# Tuning a minibinder against a YhcH/YjgK/YiaL family protein

The target is a YhcH/YjgK/YiaL family protein from Verrucomicrobiota, possibly a single domain of it. Its site spans strands and neighbouring loops, mixing nonpolar and charged side chains.

Target sequence: MIVDTINNASEYFSLGNHIKTALLHLSQTDFSSIKPGRYEIEGEQVFALVENYLPKPPKEGFWEAHKKHLDVQYIFSGQERIGYAPVSTMEPGPYNPNKDFYKLKGQGDFVTLHTGQFAILKPQDAHMPGIETAERQQVKKVVIKLRI

The starting binder has 79 residues and meets the site mainly through its fourth helix and the preceding loop.

Starting sequence: QSLEELLAKVKAGEDLTEEEYDQAREALDEAMESPDLDEGERKVEIISKIIDQEPDPFEFPQMVNLVSQAKRKIREKRQ

Predicted structure:
């Protein structure tokens, strides 16, 4: 898992063209008036999910991973915690190939993502997003899915 | 289409349409603001079961957080 501020996005452009496209889109877009929903950036290869919610308690969270997409999870406003663990340390549940999604059981560590920060998550990165901080604050989050 | 019908649909292995997810989201908002806290809580529990049976990675993460938010709001109103 990579965690950094959007101001450092250029440090990660060499990781791939889709990652560069995603990070440029995040750095160049004002999401303040953009409604929650799905927005294509490069057809089905790169798309954004805009979300707005109040983060949940840790006990209501679950671990998830993907096989066919990378995530770039970006906090536009507010803050939340995201859990991380290597998939190799987890017990995987059934994979849904139509949704590119599965749950996992296990333990991991949590980091706070603040306004202007992003996480890059690969298929080997199990994650538990949307977890409340002590301040418990409304979050506007952009998740960019990058087809591998 | 009722929430019970949506739950029966997903238990039968059928995918929800985008319209049916929107219906569940609207029902969740109504339940969260309901003056009848028992009815609101009942609807939230049905929606929670629908989401558990039919996870959609494009809609599911927001719906999970919205369900959590609704449960908390009802709990706070009961206090």
């Amino acid at each position: 898992m990579i965690v950094d501020t959007i101001n450092n996005a250029s440090e990660y452009f060499s990781l791939g063209n889709h990652i560069k496209t995603a990070l440029l889109h995040l750095s160049q877009t004002d999401f303040s008036s953009i409604k929650p929903g799905r927005y294509e950036i490069e057809g089905e290869q790169v798309f954004a999910l805009v979300e707005n919610y109040l983060p949940k308690p840790p006990k209501e969270g679950f671990w998830e991973a993907h096989k066919k997409h990378l995530d770039v999870q970006y906090i536009f406003s507010g803050q939340e915690r995201i859990g991380y663990a290597p998939v190799s340390t987890m017990e995987p549940g059934p994979y849904n190939p139509n949704k590119d999604f599965y749950k996992l059981k296990g333990q991991g560590d949590f980091v706070t993502l603040h306004t202007g920060q992003f996480a890059i998550l690969k298929p080997q990165d199990a994650h538990m997003p949307g977890i409340e901080t002590a301040e418990r604050q409304q979050v506007k989050k952009v998740v960019i899915k990058l087809r591998i | 289409q009722s929430l019970e019908e949506l739950l029966a649909k997903v238990k039968a292995g059928e995918d929800l349409t985008e319209e049916e997810y929107d219906q569940a989201r609207e029902a969740l908002d109504e339940a969260m603001e309901s003056p009848d806290l028992d009815e609101g809580e009942r609807k939230v529990e049905i929606i929670s079961k629908i989401i558990d049976q039919e996870p959609d990675p494009f809609e599911f993460p927001q719906m999970v957080n919205l369900v959590s938010q609704a449960k908390r709001k009802i709990r706070e109103k009961r206090q």

All structures and outcomes here are computed: a predicted interface decides each verdict, and nothing is measured. Each mutant is compared with the baseline, the best design so far. Substituted residues are always the binder's.

## 1. Positions 58, 62 and 65

Q: In helix 4, Phe58 rests on target Phe47, Gln62 on target Glu51, and Asn65 on target Tyr53 and Lys56. What follows from Phe58 to Val, Gln62 to Met and Asn65 to Gln?

A: The mutant ranks worse and has no reliable placement. Losing an aromatic ring or Gln62's hydrogen bond to the target backbone could contribute.

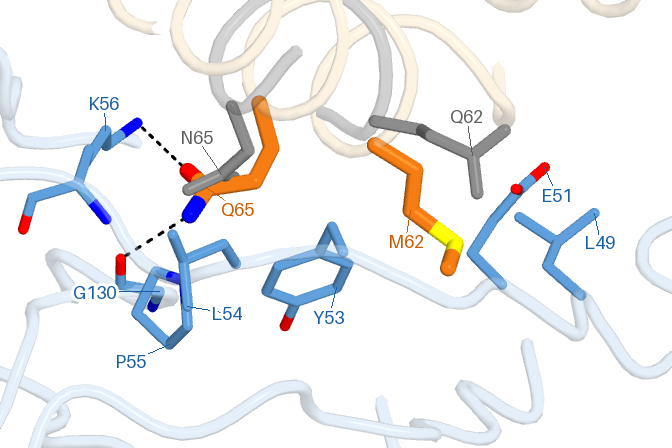
Asn65 to Gln and Gln62 to Met near target Glu51, Tyr53 and Lys56, with old side chains gray, new ones orange and target residues blue. Each close-up shows one of several predicted models, with close polar atoms joined by dashes; only those that persist from model to model count as bonds in the text.

## 2. Positions 62 and 69

Q: Gln62 hydrogen-bonds to the backbone of target Asn52, and Gln69 leans on target Leu54. How do Gln62 to Asn and Gln69 to His fare?

A: The modelled interface deteriorates sharply, leaving the pose uncertain. The shorter Asn may miss the backbone, but His69 could also be responsible.

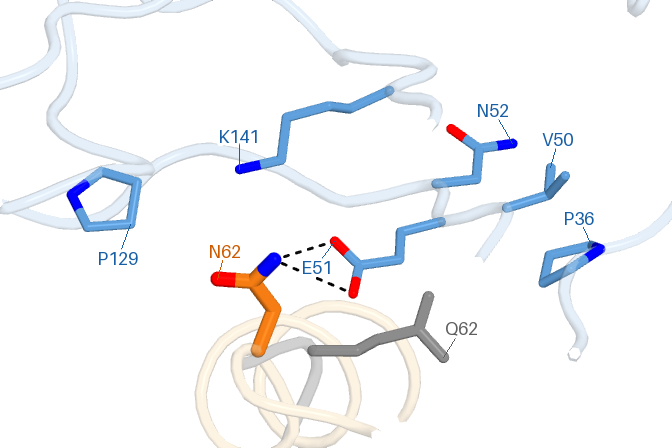
Gln62 to Asn, with target Val50, Glu51 and Asn52.

## 3. Positions 58 and 65

Q: Phe58 touches target Phe47, while Asn65 hydrogen-bonds to the backbone of target Lys56. What about Phe58 to Leu with Asn65 to Asp?

A: This pair ranks far worse and docks without confidence. Leu lacks the flat ring, and Asp cannot donate a side-chain hydrogen bond; either might matter.

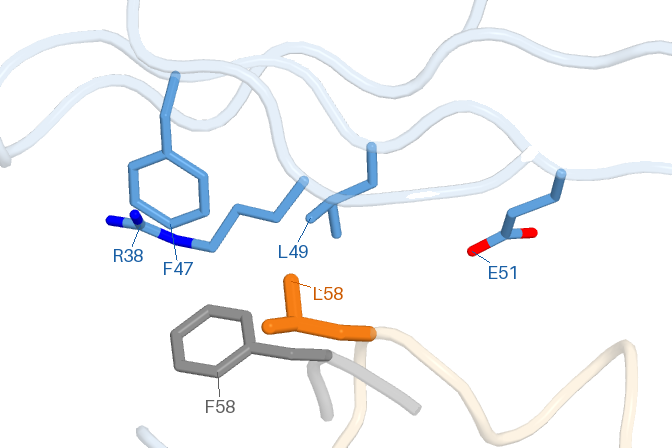
Phe58 to Leu, with target Phe47 and Leu49.

## 4. Positions 57, 68 and 69

Q: Pro57 lies against target Phe101, Ser68 hydrogen-bonds to target Glu60, and Gln69 meets target Leu54. What do Pro57 to Asp, Ser68 to Ile and Gln69 to Glu bring?

A: The mutant is inferior by the score, with no trustworthy pose. It loses a hydroxyl and adds charges where nonpolar groups were contacted, both plausible costs.

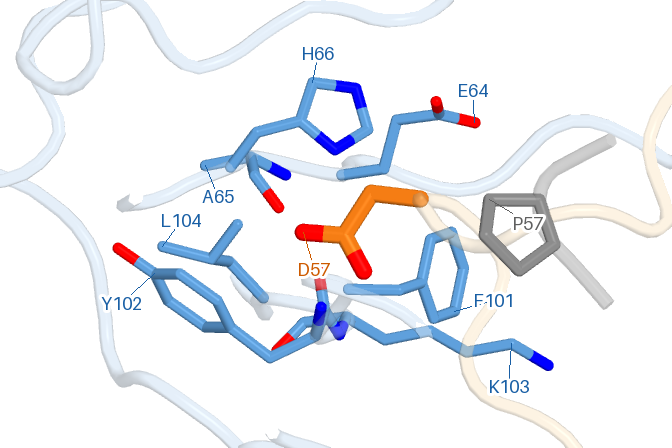
Pro57 to Asp, overlaid on the earlier pose, near target Phe101.

## 5. Positions 64, 66 and 72

Q: Val64 contacts target Lys56 and Phe62, Leu66 grazes target Asn52, and Arg72 forms a salt bridge with target Glu132. What results from Val64 to Pro, Leu66 to Lys and Arg72 to Glu?

A: The modelled interface deteriorates and its geometry is unclear. Proline may distort the helix, or the reversed charge may repel target Glu132.

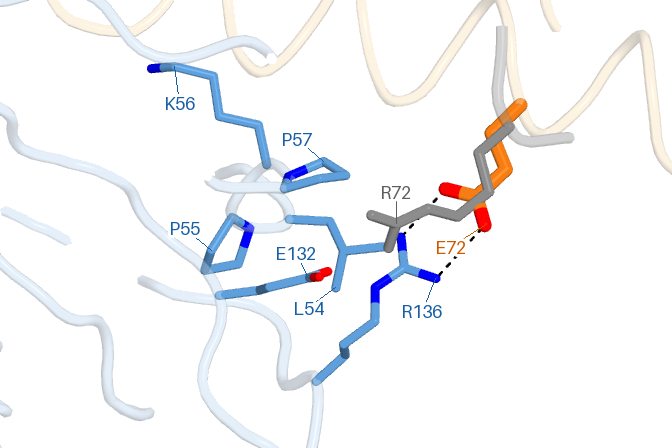
Arg72 to Glu, with target Pro57, Glu132 and Arg136.

## 6. Positions 55, 62 and 72

Q: Loop residue Pro55 touches target Phe101, Gln62 touches target Glu51, and Arg72 pairs with target Glu132. How does the binder take Pro55 to Asp, Gln62 to Asn and Arg72 to Phe?

A: It ranks worse, without a dependable pose. Phe cannot form the salt bridge, though the three effects are inseparable.

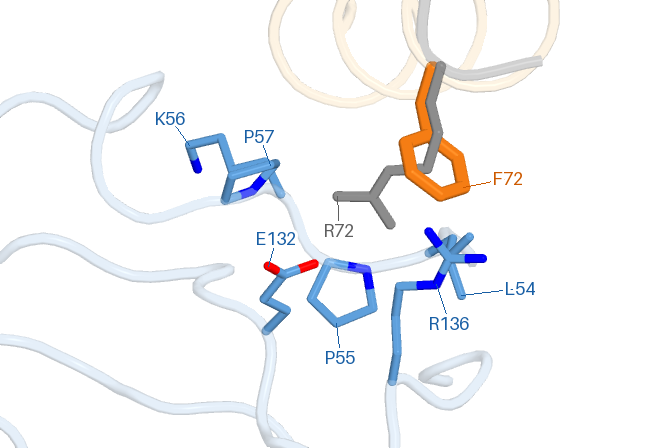
Arg72 to Phe, overlaid on the earlier pose, near target Glu132 and Arg136.

## 7. Position 76

Q: Glu76, late in helix 4, forms a salt bridge with target Arg136. What does Glu76 to Gln do?

A: The modelled interface improves, and this mutant becomes the baseline. Gln76 has no lasting target contact, and binder Arg72 stops resting on target Arg136. Elsewhere, binder Asp15, Arg25 and Leu66 gain contacts with target Asn98, Glu51 and Tyr53, respectively. Giving up the bridge may let the binder settle differently.

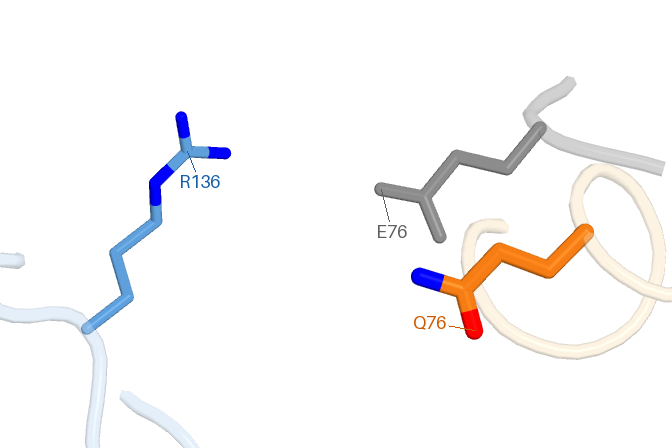
Glu76 to Gln, with target Arg136.

## 8. Positions 57, 58 and 61

Q: Early in helix 4, Pro57 now touches target Phe101, Phe58 touches target Phe47, His69 and Lys99, and Pro61 touches target Leu49. What comes of Pro57 to Ile, Phe58 to Tyr and Pro61 to Arg?

A: The mutant is superior by the score, and all three substitutions join the baseline. The pose shifts. Ile57 nestles against target Leu49 and Lys99. Tyr58 lies on target Gly37 and Leu49, hydrogen-bonding to the glycine's backbone. Arg61 forms salt bridges with target Glu51 and Glu64, despite nearing target Lys141.

Binder Asp52 and Glu54 gain backbone hydrogen bonds to target Lys99, and Asp52 pairs with target Lys103. The recent Asp15 and Arg25 contacts vanish, as does Pro55's with target Phe101. Nonpolar packing and complementary charge probably cooperate, but this mutant cannot apportion the credit.

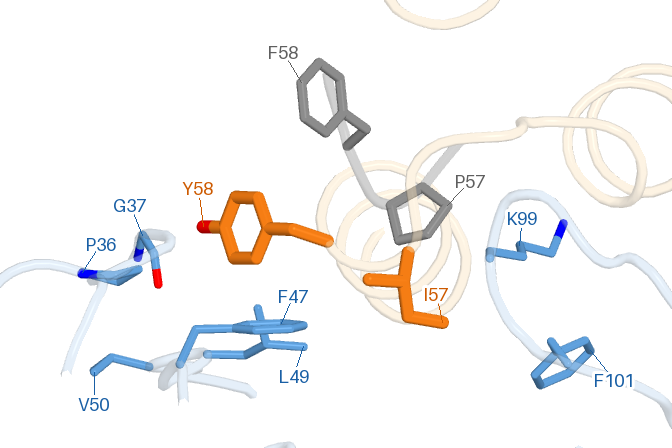
Phe58 to Tyr and Pro57 to Ile, with the old binder overlaid on the new pose, near target Gly37, Leu49 and Lys99.

## 9. Position 65

Q: Asn65 now hydrogen-bonds to target Glu51 and rests on target Tyr53. What is the effect of Asn65 to His?

A: It ranks far worse, with no convincing pose. His can also donate hydrogen bonds and pack against rings, so the contacts do not explain the drop.

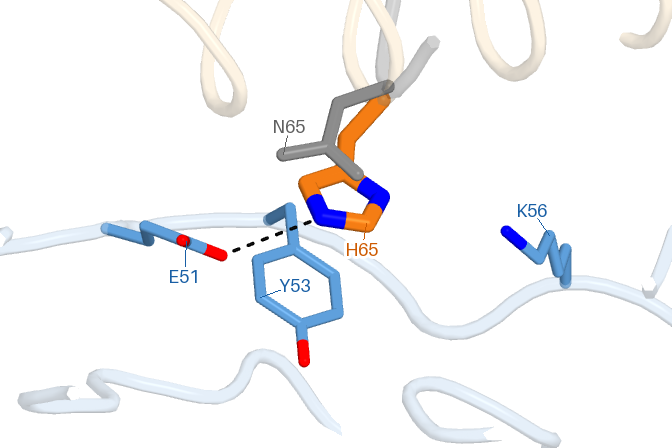
Asn65 to His, with target Glu51, Tyr53 and Lys56.

## 10. Position 62

Q: Gln62 has no persistent target contact in this baseline. What happens with Gln62 to Ala?

A: The modelled interface deteriorates badly and the placement becomes unreliable. No lost contact accounts for this, so a residue that looks idle is not necessarily free to change.

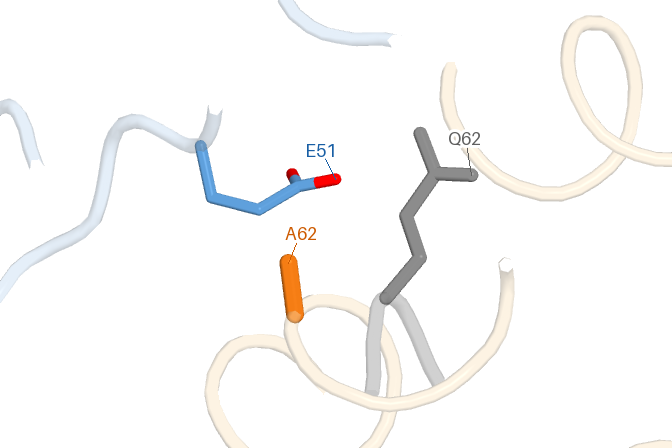
Gln62 to Ala, with target Glu51.

## 11. Position 57

Q: Ile57 sits against target Leu49 and Lys99. Where does Ile57 to Pro, restoring the starting residue, leave the design?

A: It is far inferior by the score, and the pose is in doubt. Ile's branched, nonpolar side chain probably covers this patch in a way the compact proline cannot.

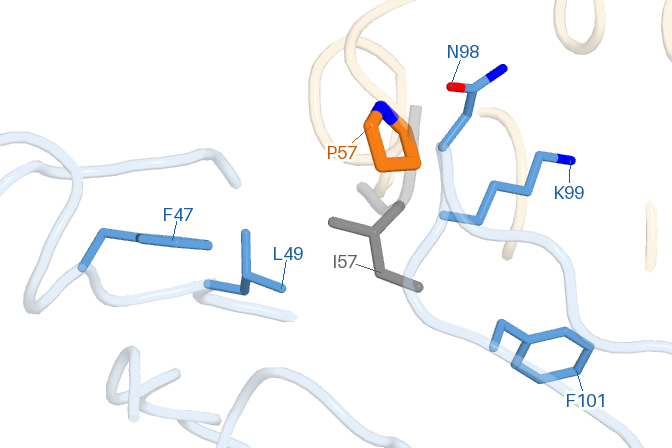
Ile57 to Pro, with target Leu49, Lys99 and Phe101.

## 12. Position 58

Q: Tyr58 covers target Gly37 and Leu49 and hydrogen-bonds to the Gly37 backbone. How does Tyr58 to His compare?

A: The mutant ranks far worse and finds no clear pose. The smaller, more polar ring likely offers less packing and too little reach for that bond.

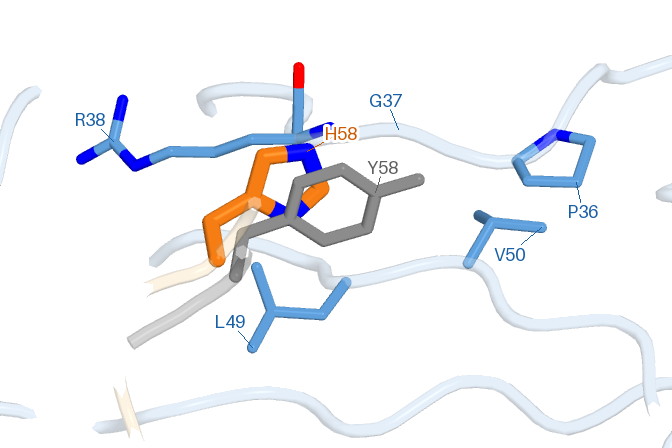
Tyr58 to His, with target Gly37, Arg38 and Leu49.

## 13. Positions 27 and 65

Q: Ala27, in helix 2, makes no regular target contact, while Asn65 meets target Glu51 and Tyr53. What do Ala27 to Gly and Asn65 to His produce?

A: The modelled interface deteriorates steeply, with uncertain docking. This resembles His65 alone, so any helix loosening by glycine cannot be judged.

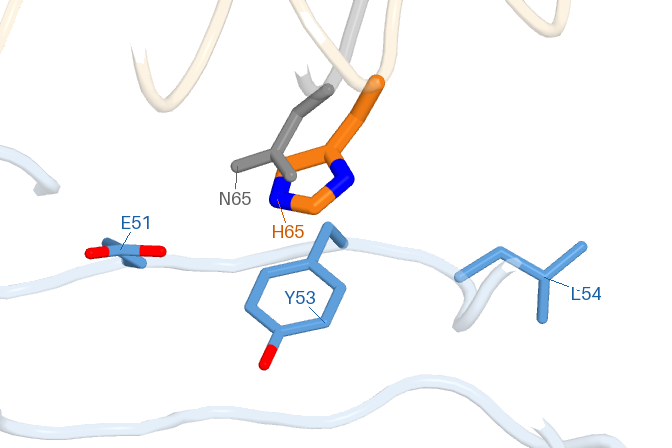
Asn65 to His, with target Glu51, Tyr53 and Leu54.

## 14. Positions 57 and 65

Q: Ile57 contacts target Leu49 and Lys99, and Asn65 bonds to target Glu51. What about Ile57 to Lys with Asn65 to Lys?

A: By the score this mutant is far inferior, and it lacks a credible pose. Lys57 may be repelled by target Lys99, although Lys65 could share the blame.

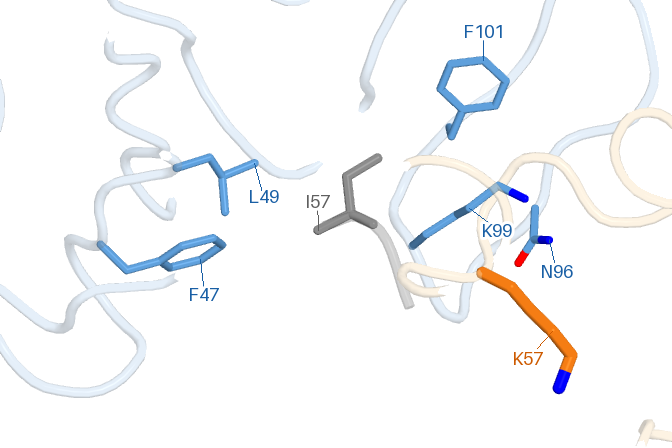
Ile57 to Lys, overlaid on the earlier pose, near target Leu49 and Lys99.

## 15. Positions 64 and 72

Q: Val64 touches target Phe62, while Arg72 lies on target Leu54 and hydrogen-bonds to the backbone of target Pro55. How do Val64 to Trp and Arg72 to Leu perform?

A: They rank far worse, leaving the arrangement unresolved. Trp may be too bulky, and Leu's side chain cannot hydrogen-bond.

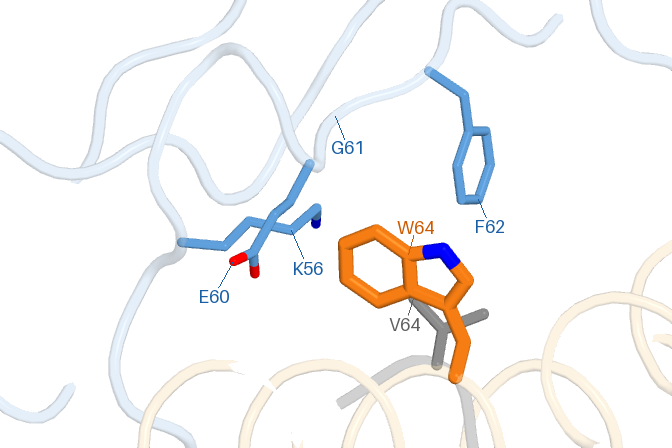
Val64 to Trp, overlaid on the earlier pose, near target Lys56 and Phe62.

## 16. Positions 56 and 72

Q: Loop residue Asp56 only brushes target Lys99, and Arg72 holds the backbone of target Pro55. What follows from Asp56 to Lys and Arg72 to Lys?

A: The modelled interface deteriorates greatly, and no firm pose emerges. Lys56 may repel target Lys99, or Lys72 may poorly mimic arginine's broad hydrogen-bonding group.

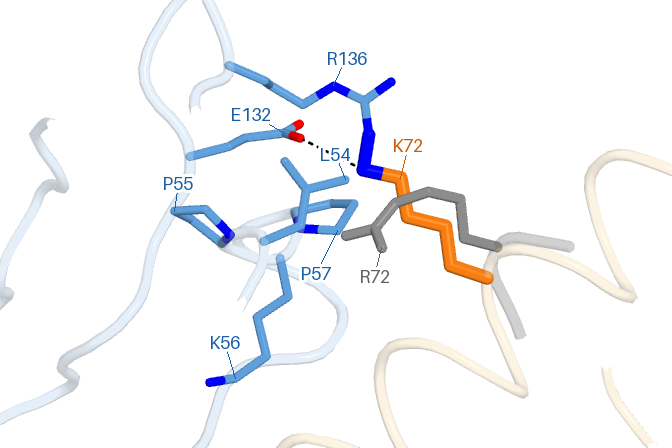
Arg72 to Lys, with target Leu54, Pro55 and Arg136.

## 17. Positions 65 and 66

Q: Asn65 contacts target Glu51 and Tyr53, whereas neighbouring Leu66 has no stable target contact in this baseline. What do Asn65 to His and Leu66 to Lys yield?

A: The mutant ranks better and becomes the baseline. His65 keeps the hydrogen bond to target Glu51 and the packing on target Tyr53. Lys66 makes no consistent contact, and binder Ser68 leaves target Lys56. Since His65 alone ranks far worse, Lys66 appears to make the difference in this pairing, though the contacts do not show how.

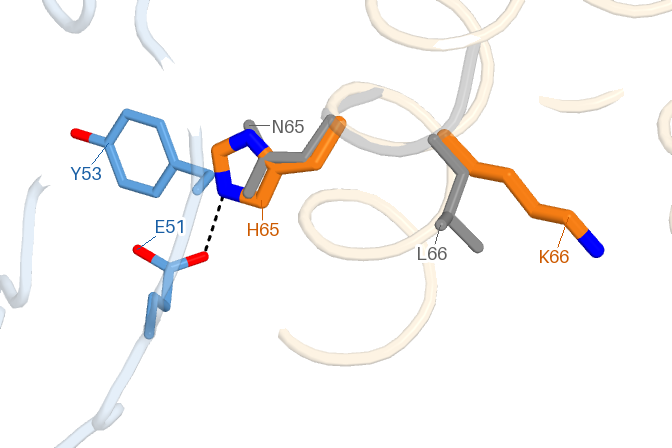
Asn65 to His and Leu66 to Lys, with target Glu51 and Tyr53.

## What the predictions favor

The best design is mutant 17, carrying Ile57, Tyr58, Arg61, His65, Lys66 and Gln76. It ranks far better than the start, with a confidently predicted interface.

Final sequence: QSLEELLAKVKAGEDLTEEEYDQAREALDEAMESPDLDEGERKVEIISKIIDQEPDIYEFRQMVHKVSQAKRKIRQKRQ

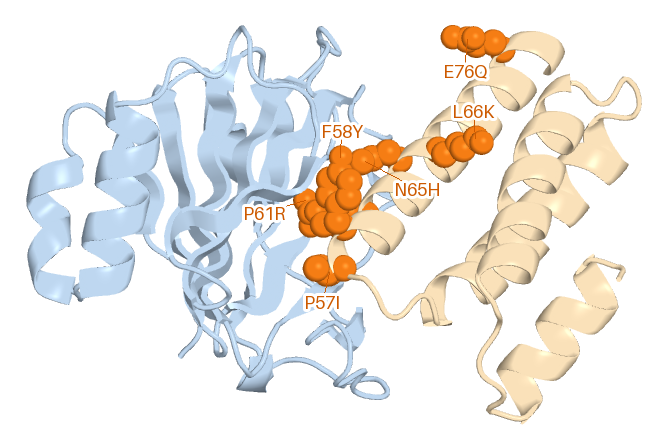
The final complex, with the target pale blue, the binder pale orange and side chains that differ from the start as orange spheres.

The predictions favor a binder helix with branched, nonpolar Ile57 against target Leu49 and Lys99, and Tyr58 reaching the backbone of target Gly37. Single substitutions support both. Target Glu51 is met by positive Arg61 and by hydrogen-bonding His65, which also covers target Tyr53 but ranks better only alongside Lys66. Neutral Gln is favored over Glu at 76.

Less directly tested are binder Asp52 and Glu54 holding target Lys99, Phe60 on target Phe101, Val64 on target Phe62, Arg72 bonding to the backbone of target Leu54 and Pro55, and Arg75 pairing with target Glu60.

The predictions disfavor Pro at 57, His at 58 and Ala at 62. Combined mutants also suggest avoiding charge at 57 and keeping Arg72.